The target is a hydrogenase maturation protease from Methanomicrobiales.

Target sequence: MADKKTRIIACGNPLMGNDGVGPAVLDCLLADHPDLDAVEGGLGGLGLLPLIEDYDRVIIIDAMTGYGRKGDVRIFREPPDSRFFPMSLHDIGVVEALAVAKEIGYTTEVIIIAVEGGVIDTFGDTLDPEVRAVVPRVCRMVLEEWEKG

Starting nanobody, numbered sequentially along the chain: QVQLVESGGGSVQAGGSLRLSCAASGSIDGLSLMGWFRQAPGKEREGVAALDLGEDILYYADSVKGRFTVSLDNAKNTVYLQMNSLKPEDTALYYCAAMGYTLDEDGTPSPQIYWGQGTQVTVSA

Here is the predicted structure of the unmutated complex.
Amino acid sequence: MADKKTRIIACGNPLMGNDGVGPAVLDCLLADHPDLDAVEGGLGGLGLLPLIEDYDRVIIIDAMTGYGRKGDVRIFREPPDSRFFPMSLHDIGVVEALAVAKEIGYTTEVIIIAVEGGVIDTFGDTLDPEVRAVVPRVCRMVLEEWEKG
Amino acid sequence: QVQLVESGGGSVQAGGSLRLSCAASGSIDGLSLMGWFRQAPGKEREGVAALDLGEDILYYADSVKGRFTVSLDNAKNTVYLQMNSLKPEDTALYYCAAMGYTLDEDGTPSPQIYWGQGTQVTVSA
């Protein structure tokens, strides 16, 4: 089989309210698919480079802010334009890491599945109802993207 | 391994004050966040206040803003929660919590969340 080597990477802080959506989707994935190559990405940044280095394709799950209503889901098949990237998608570290990866010659295809979390300023280990409600759908979306590879 | 030990709980009349302490020990160099949760009987645990351990970034639940203050004593590795103008609604078991990431041999981050045993705060009308 000549399938692409694909990894799923869930980013976010589980103690910062809706920033925990990535970890929540990861829990959903691993509950039904414990052998899936799905790992925590932490808060992003250059620590992502070792996680993507040997993969043909990665699917990144992360929170976003300012792209819609709380609970909205978007798929970025190309990294967002950094000139207009909202700081609240602490993905400045993710986008920066992906830019470094490209500069140093990584050819990994990157798909970002992002969930709108609104303003992330709440210390808490729970998701708002609107965000929690979409976790099962995002979990299915990640599996569908994984299967395309 | 990180251990968190709370102290300072007790009973107080409404309008009174208490100061909670959370002493951290063990492998504390990797911690990035410390804070306080509380749980009243029959209710979900909720975040109260937290401190970023390298910055002056503070987080507060709306219900405690202006009444509670979180602070850090670096020399003692201790986080405090000063609770003023206490209300009966503040009655709960208060837990210290801390978070950091460890890396496995492959560089994969693993979030580590540590909890204390809890200290009771009771506010009578």

All structures and binding effects described here are computed, and none has been measured.

The first variant carries A50T/Y101F, and the modelled interface deteriorates sharply. In the starting binder, A50 in CDR2 rests against target F123, while Y101 in CDR3 lies on target G42 and hydrogen-bonds to the backbone of G12. Threonine adds a branched side chain at the first site, and phenylalanine removes the hydroxyl at the second. The variant has no reliable placement on the target, and either mutation could be responsible.

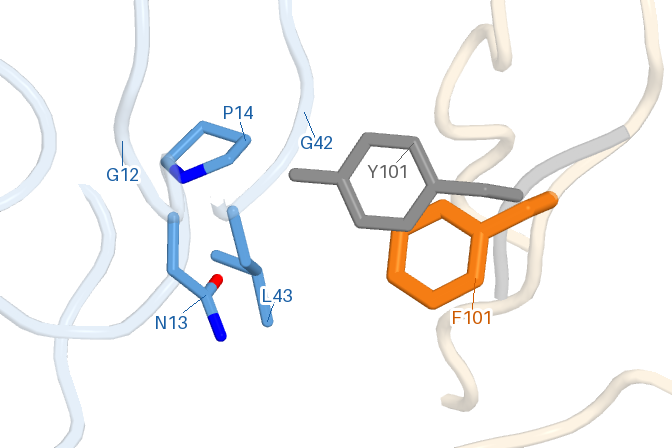
Y101F near target G12, P14 and G42, with the variant laid onto the earlier design's pose; in close-ups the old side chain is gray, the new one orange and target residues blue. Each close-up shows one of several predicted models, with close polar atoms joined by dashes; a bond that most other predictions lack is treated as absent in the text.

With A50G/P109W, the modelled interface deteriorates. Glycine removes the methyl group that meets target F123, and tryptophan puts a large ring where the compact CDR3 proline touches target E40, G41 and L51. A cavity at one site or crowding at the other is plausible, but the binding geometry is too uncertain to tell.

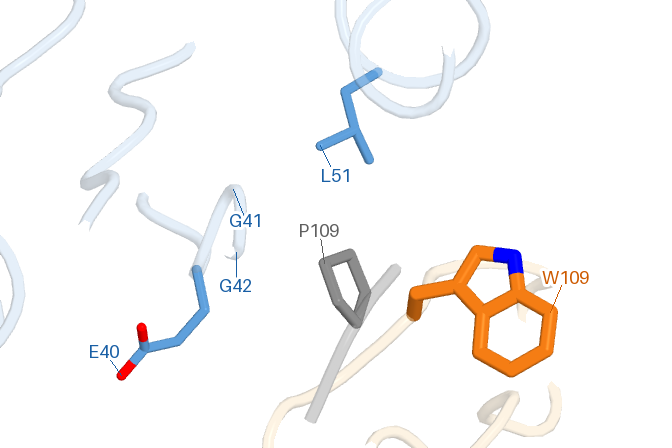
P109W beside target E40, G41, G42 and L51.

Y101M leaves the modelled interface about as good as before. Methionine keeps neither the tyrosine's hydrogen bond to target G12 nor its contact with G42. Meanwhile, target L15 loses binder M99 as a partner and gains framework F37. The tyrosine appears dispensable, which casts some suspicion on A50T in the first variant.

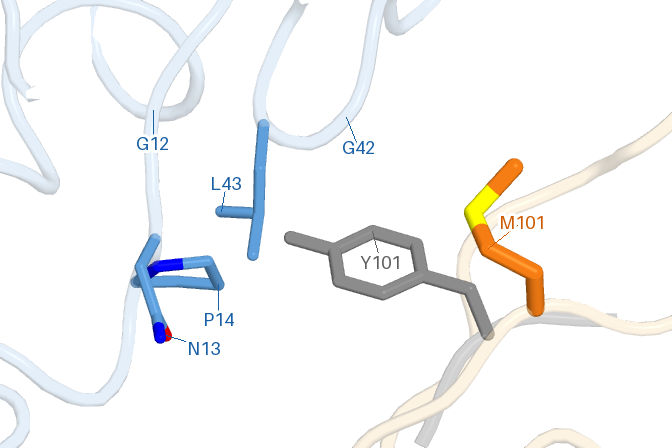
Y101M near target G12, P14, G42 and L43.

Next comes L33M/Y59T/Y101L, and the modelled interface deteriorates greatly. Binder L33 in CDR1 touches target L15 and F123, and Y59 in CDR2 covers target M16 and F123. The variant thus alters both residues on this hydrophobic patch while also removing the polar group of binder Y101. No dependable pose emerges, and the loss cannot be assigned to one mutation.

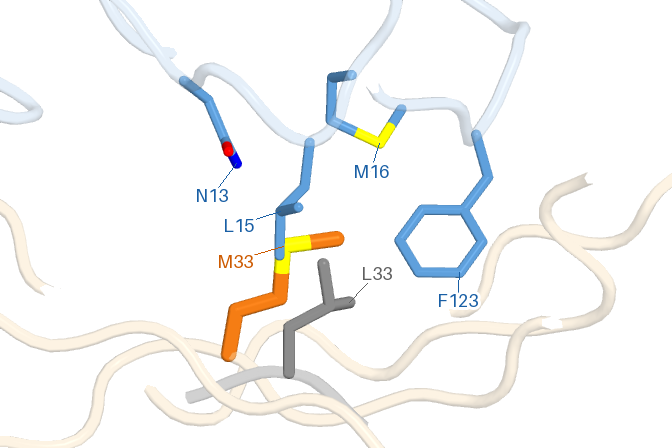
L33M among target N13, L15, M16 and F123.

A50S/T108N makes the modelled interface much worse. Serine brings a hydroxyl up to the ring of target F123, and asparagine replaces the CDR3 threonine that leans on target V39. Both put more polar groups beside nonpolar surfaces, which may be costly, though the variant cannot be positioned with any certainty. Every substitution of A50 so far accompanies a loss, but always with a second mutation.

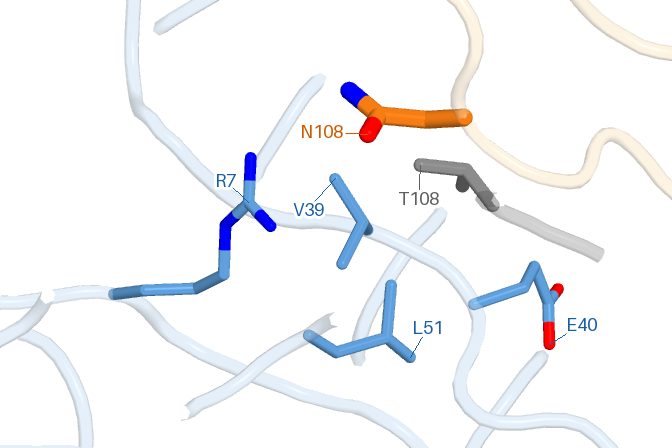
T108N near target R7, V39, E40 and L51.

With P111Q, the modelled interface improves. The CDR3 proline simply rests against target E40. Glutamine hydrogen-bonds to the backbone of target G12, lies against G42 and forms a backbone hydrogen bond with E40. The likely advantage is twofold: glutamine has a side-chain amide that can reach exposed target backbone, and it has the main-chain NH that proline lacks. This variant becomes the best design so far.

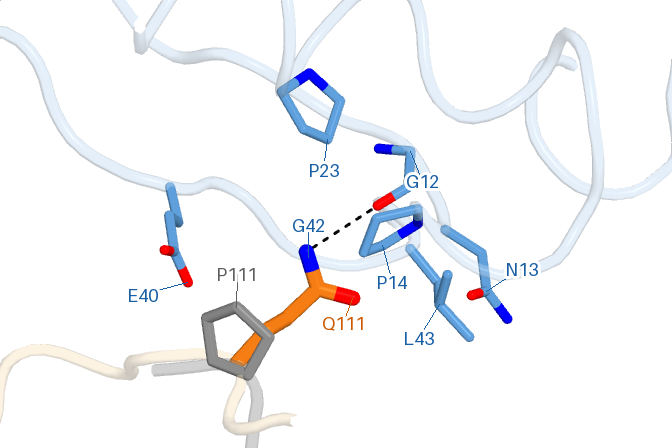
P111Q with target G12, P14, E40 and G42 around it.

Y101Q, made on that design, leaves the modelled interface essentially unchanged. With binder Q111 now bonded to target G12, the tyrosine only touches G42, and the glutamine replacing it finds no lasting partner. As with methionine, losing the ring seems to cost little. Y101 stays for now.

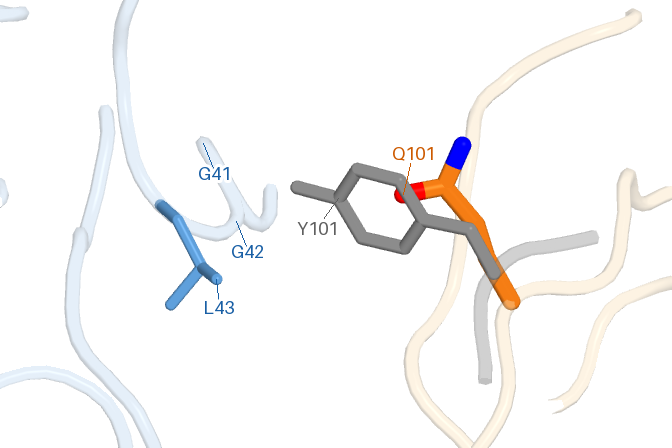
Y101Q beside target G41, G42 and L43.

After G35Y, the modelled interface deteriorates severely. Binder G35, at the end of CDR1, only grazes target F123. The tyrosine variant yields no trustworthy pose, so its contacts are unknown. One reasonable inference is that the absence of a side chain here leaves room that the target's ring needs.

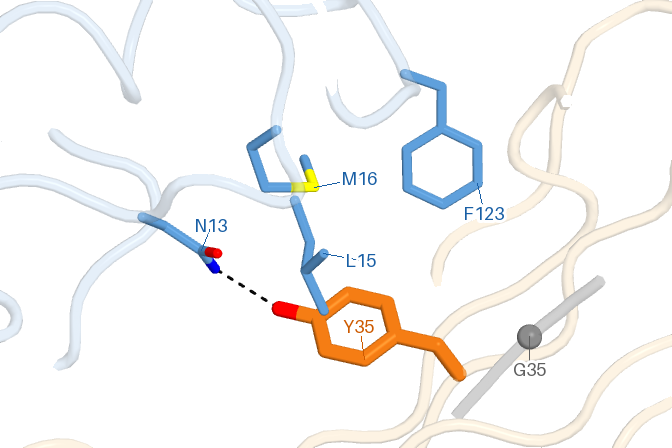
G35Y near target L15, M16 and F123.

G35V tests a smaller side chain at the same site, and the modelled interface deteriorates. Valine does make contact with target F123. Binder E44 also gains a hydrogen bond to target T126, binder G47 bonds backbone to backbone with F123, and binder W115 meets L15. However, binder L33 leaves target L15, F37 leaves D125, and Y59 leaves M16. Even modest bulk seems to shift how the nanobody sits, and the new contacts do not compensate.

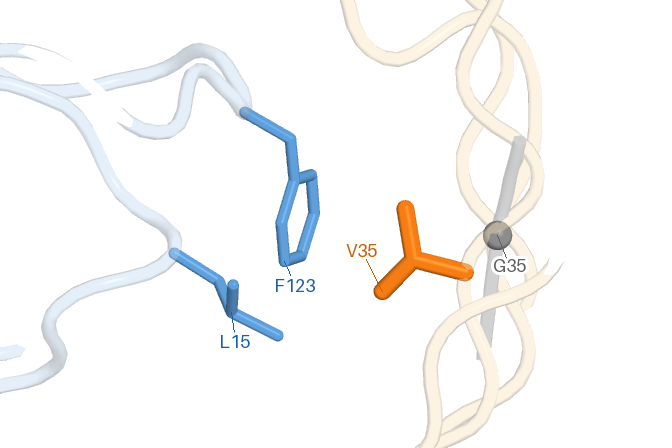
G35V beside target L15 and F123.

The CDR3 pair M99L/G100T improves the modelled interface. Leucine keeps the methionine's contact with target P14 but gives up N13, and position 100 has no stable target contact as either residue. Further along the loop, binder Y101 gains target G41 and P109 gains V39. Threonine is less flexible than glycine and might steady the loop, while leucine suits the nonpolar proline ring, but their effects cannot be separated. Both mutations are carried forward.

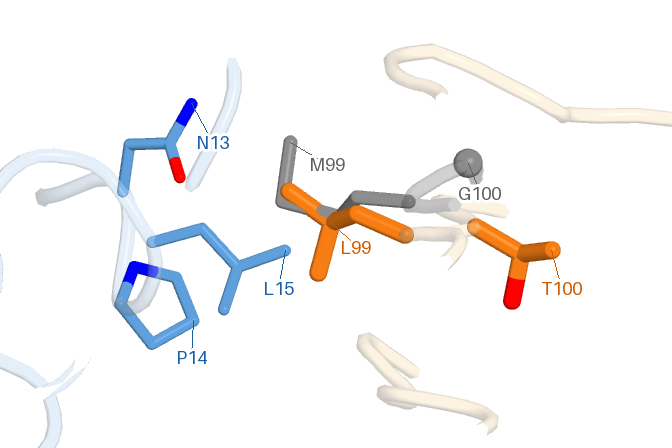
M99L and G100T near target N13, P14 and L15.

L33M/T108L follows, and the modelled interface improves. In the best design so far, binder L33 touches only target F123, whereas the longer, more flexible methionine spans L15, M16 and F123. T108 has no persistent contact by this stage, and leucine there brushes target R7, V39 and L51. Binder Y101 and P109 lose their recent gains, and Q111 loses a contact with target P14. Fuller coverage of the hydrophobic patch is a plausible source of the benefit, although L33M is not tested alone. Both mutations are kept, so methionine at 33 is evidently acceptable here despite its part in an earlier loss.

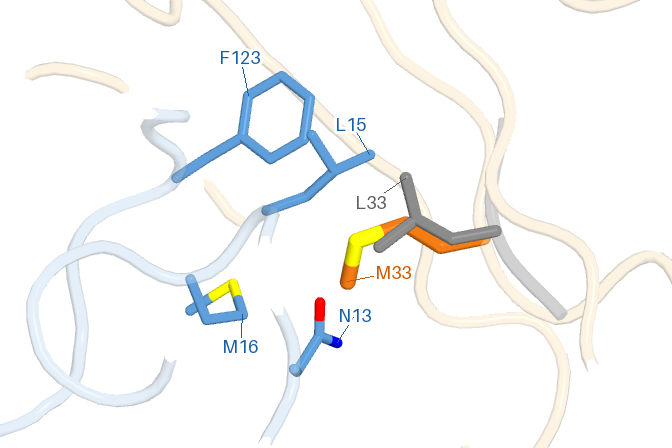
L33M against target L15, M16 and F123, with N13 nearby.

For Y59V/L99H/S110A, the modelled interface deteriorates substantially. Valine at 59 retains target M16 and adds F123, histidine at 99 meets P14 and L15 as leucine does in this comparison, and CDR3 position 110 still only skims E40. These contacts do not explain the loss. A polar histidine against nonpolar target residues is one possibility, but the other mutations may contribute.

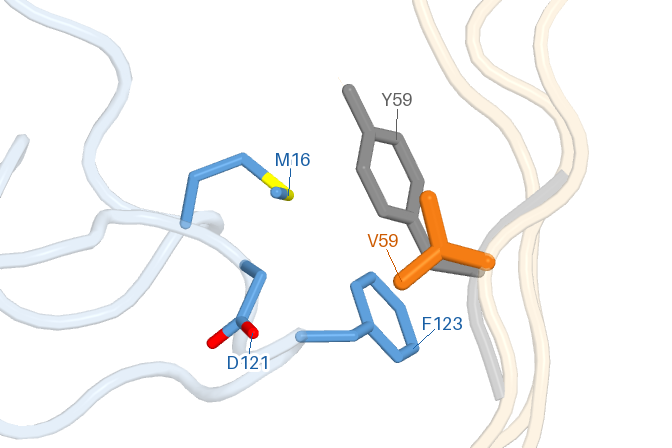
Y59V near target M16, D121 and F123.

With S32I/Y101Q/P109I, the modelled interface improves. In CDR1, isoleucine reaches target L43 where serine has no regular partner. Glutamine at 101 trades the tyrosine's contact with target G42 for a hydrogen bond to the backbone of L43. Isoleucine at 109 covers target E40, G41 and L51, of which proline now touches only L51. Binder Y59 also gains target D121, while M33 loses L15. Since Y101Q alone makes no clear difference earlier, the gain may come from the isoleucines or from the combination. All three mutations enter the best design so far.

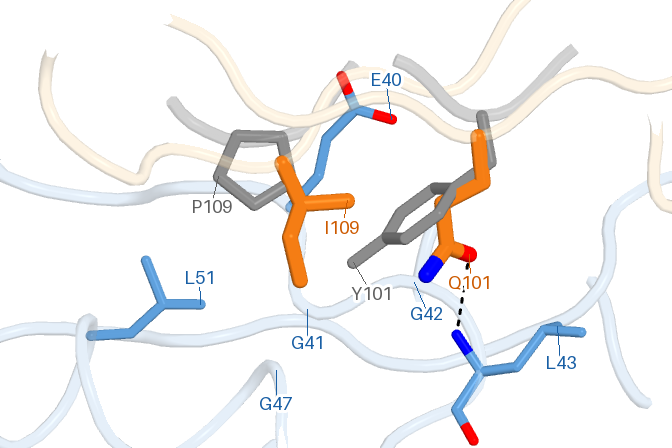
P109I and Y101Q along target E40, G41, G42, L43 and L51.

S110Y/Q111Y causes the modelled interface to deteriorate markedly. Position 110 remains at the fringe of target E40. Tyrosine at 111 keeps the glutamine's hydrogen bonds to target G12 and E40, adds one to the backbone of L43, and spreads across G12, P14, E40, G42 and L43. Binder Q101, however, loses its own bond to L43. The ring may crowd a site that fits glutamine, though S110Y could share the blame. More extensive contact does not guarantee stronger predicted binding.

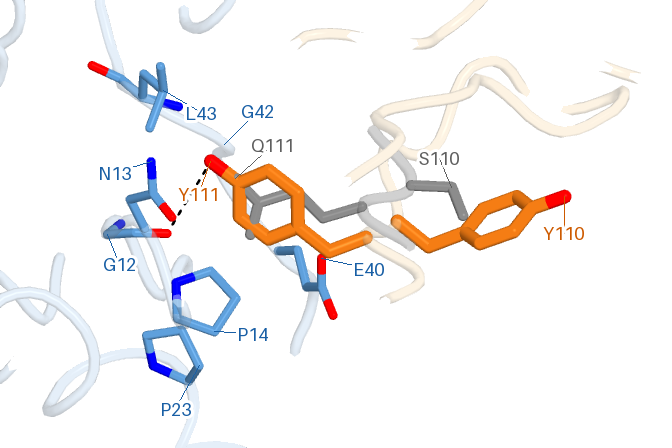
Q111Y and S110Y near target G12, P14, E40, G42 and L43.

I28V/E105S has no appreciable effect on the modelled interface. The first mutation shortens a CDR1 side chain and the second removes a charge from CDR3. Neither position engages the target consistently before or after, which fits the outcome, and neither mutation is kept.

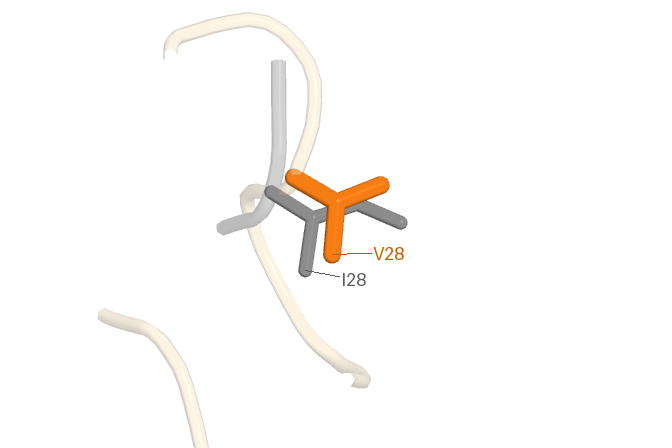
I28V, with no target residue close enough to be drawn.

Under Y59T, the modelled interface holds roughly level. The tyrosine's contacts with target M16 and D121 give way to a threonine contact with T122. The aromatic ring therefore seems unnecessary in this design, and shrinking it is probably not enough to explain the earlier losses involving position 59. The best design so far retains Y59.

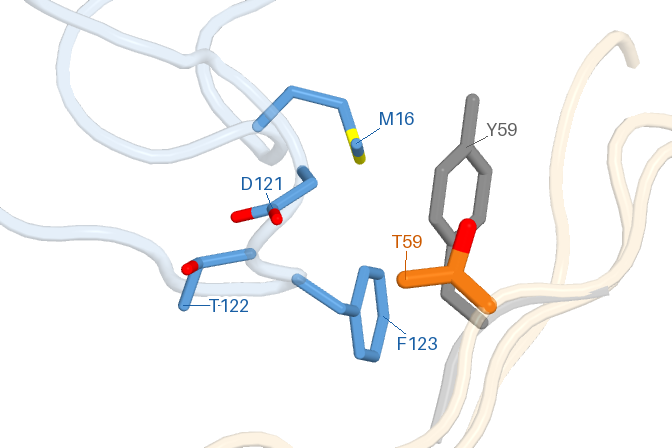
Y59T near target M16, D121, T122 and F123.

L31I/E55I/T102G changes one residue in each CDR, and the modelled interface is about the same. None of these positions holds a stable contact with the target in either form, although binder L99 picks up target L15. Adding a hydrophobic side chain, as at 55, seems to offer little when it finds no surface to cover. The mutations are not adopted.

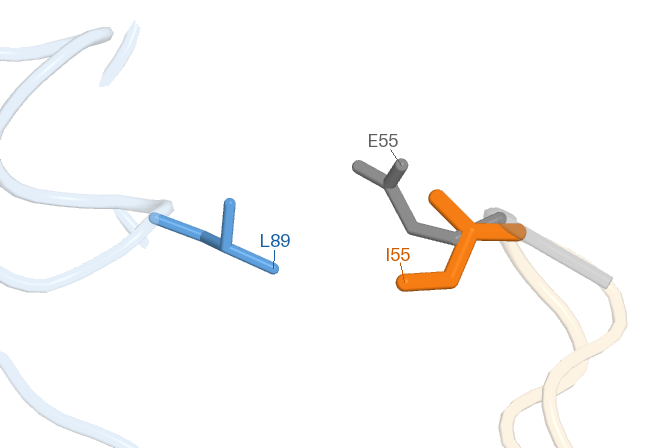
E55I with target L89 nearby.

With G35M, the modelled interface deteriorates sharply. Methionine reaches target L15 and F123, where glycine only grazes F123. Binder G47 gains a backbone hydrogen bond with F123, Y59 also meets that residue, and L108 settles against target V39. But binder M33 and F37 both lose F123, and F37 loses D125 as well. As with valine, a side chain at 35 appears to displace established contacts around the target's ring.

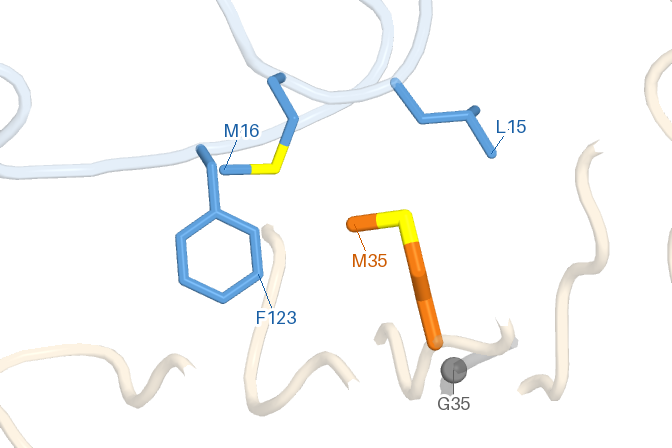
G35M beside target L15, M16 and F123.

The best design overall carries S32I/L33M/M99L/G100T/Y101Q/T108L/P109I/P111Q. Its modelled interface is greatly improved over the start and is predicted with confidence.

Final sequence: QVQLVESGGGSVQAGGSLRLSCAASGSIDGLIMMGWFRQAPGKEREGVAALDLGEDILYYADSVKGRFTVSLDNAKNTVYLQMNSLKPEDTALYYCAALTQTLDEDGLISQQIYWGQGTQVTVSA

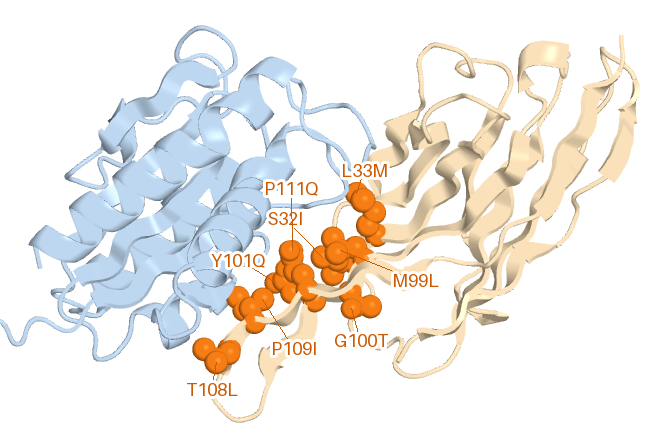
The whole final complex, with the target pale blue, the binder pale orange and the side chains that differ from the start shown as orange spheres.

The predictions favor a binder that covers the target's hydrophobic patch of P14, L15, M16 and F123 with nonpolar side chains while leaving room for the F123 ring. Binder M33, F37 and A50 surround that ring, L99 and I113 cover P14, and F37 and I113 meet L15. Y59 touches target M16 and D121, though threonine serves about as well. At the edge of the patch, target D125 forms a salt bridge with framework R45 and touches F37 and W115. These framework residues are never varied, so their importance is inferred from contacts alone.

Around target G12 and the stretch from E40 to L43, the predictions favor hydrogen bonds to exposed backbone, flanked by medium-sized hydrophobic residues. Glutamine at binder 111 is the only improvement traced to a single mutation. Q101 bonds to the backbone of target L43, although that position is more tolerant. I32 against target L43 and I109 against E40, G41 and L51 are supported as part of a combination with it.

The clearest thing to avoid is a side chain at binder 35, where valine, methionine and tyrosine each weaken predicted binding. Replacing A50, placing histidine at 99, or putting large aromatic rings at 109 to 111 is also disfavored, with less certainty because those mutations only appear alongside others. The changes tried at binder 28, 31, 55, 102 and 105, which make no lasting contact with the target, bring no predicted benefit.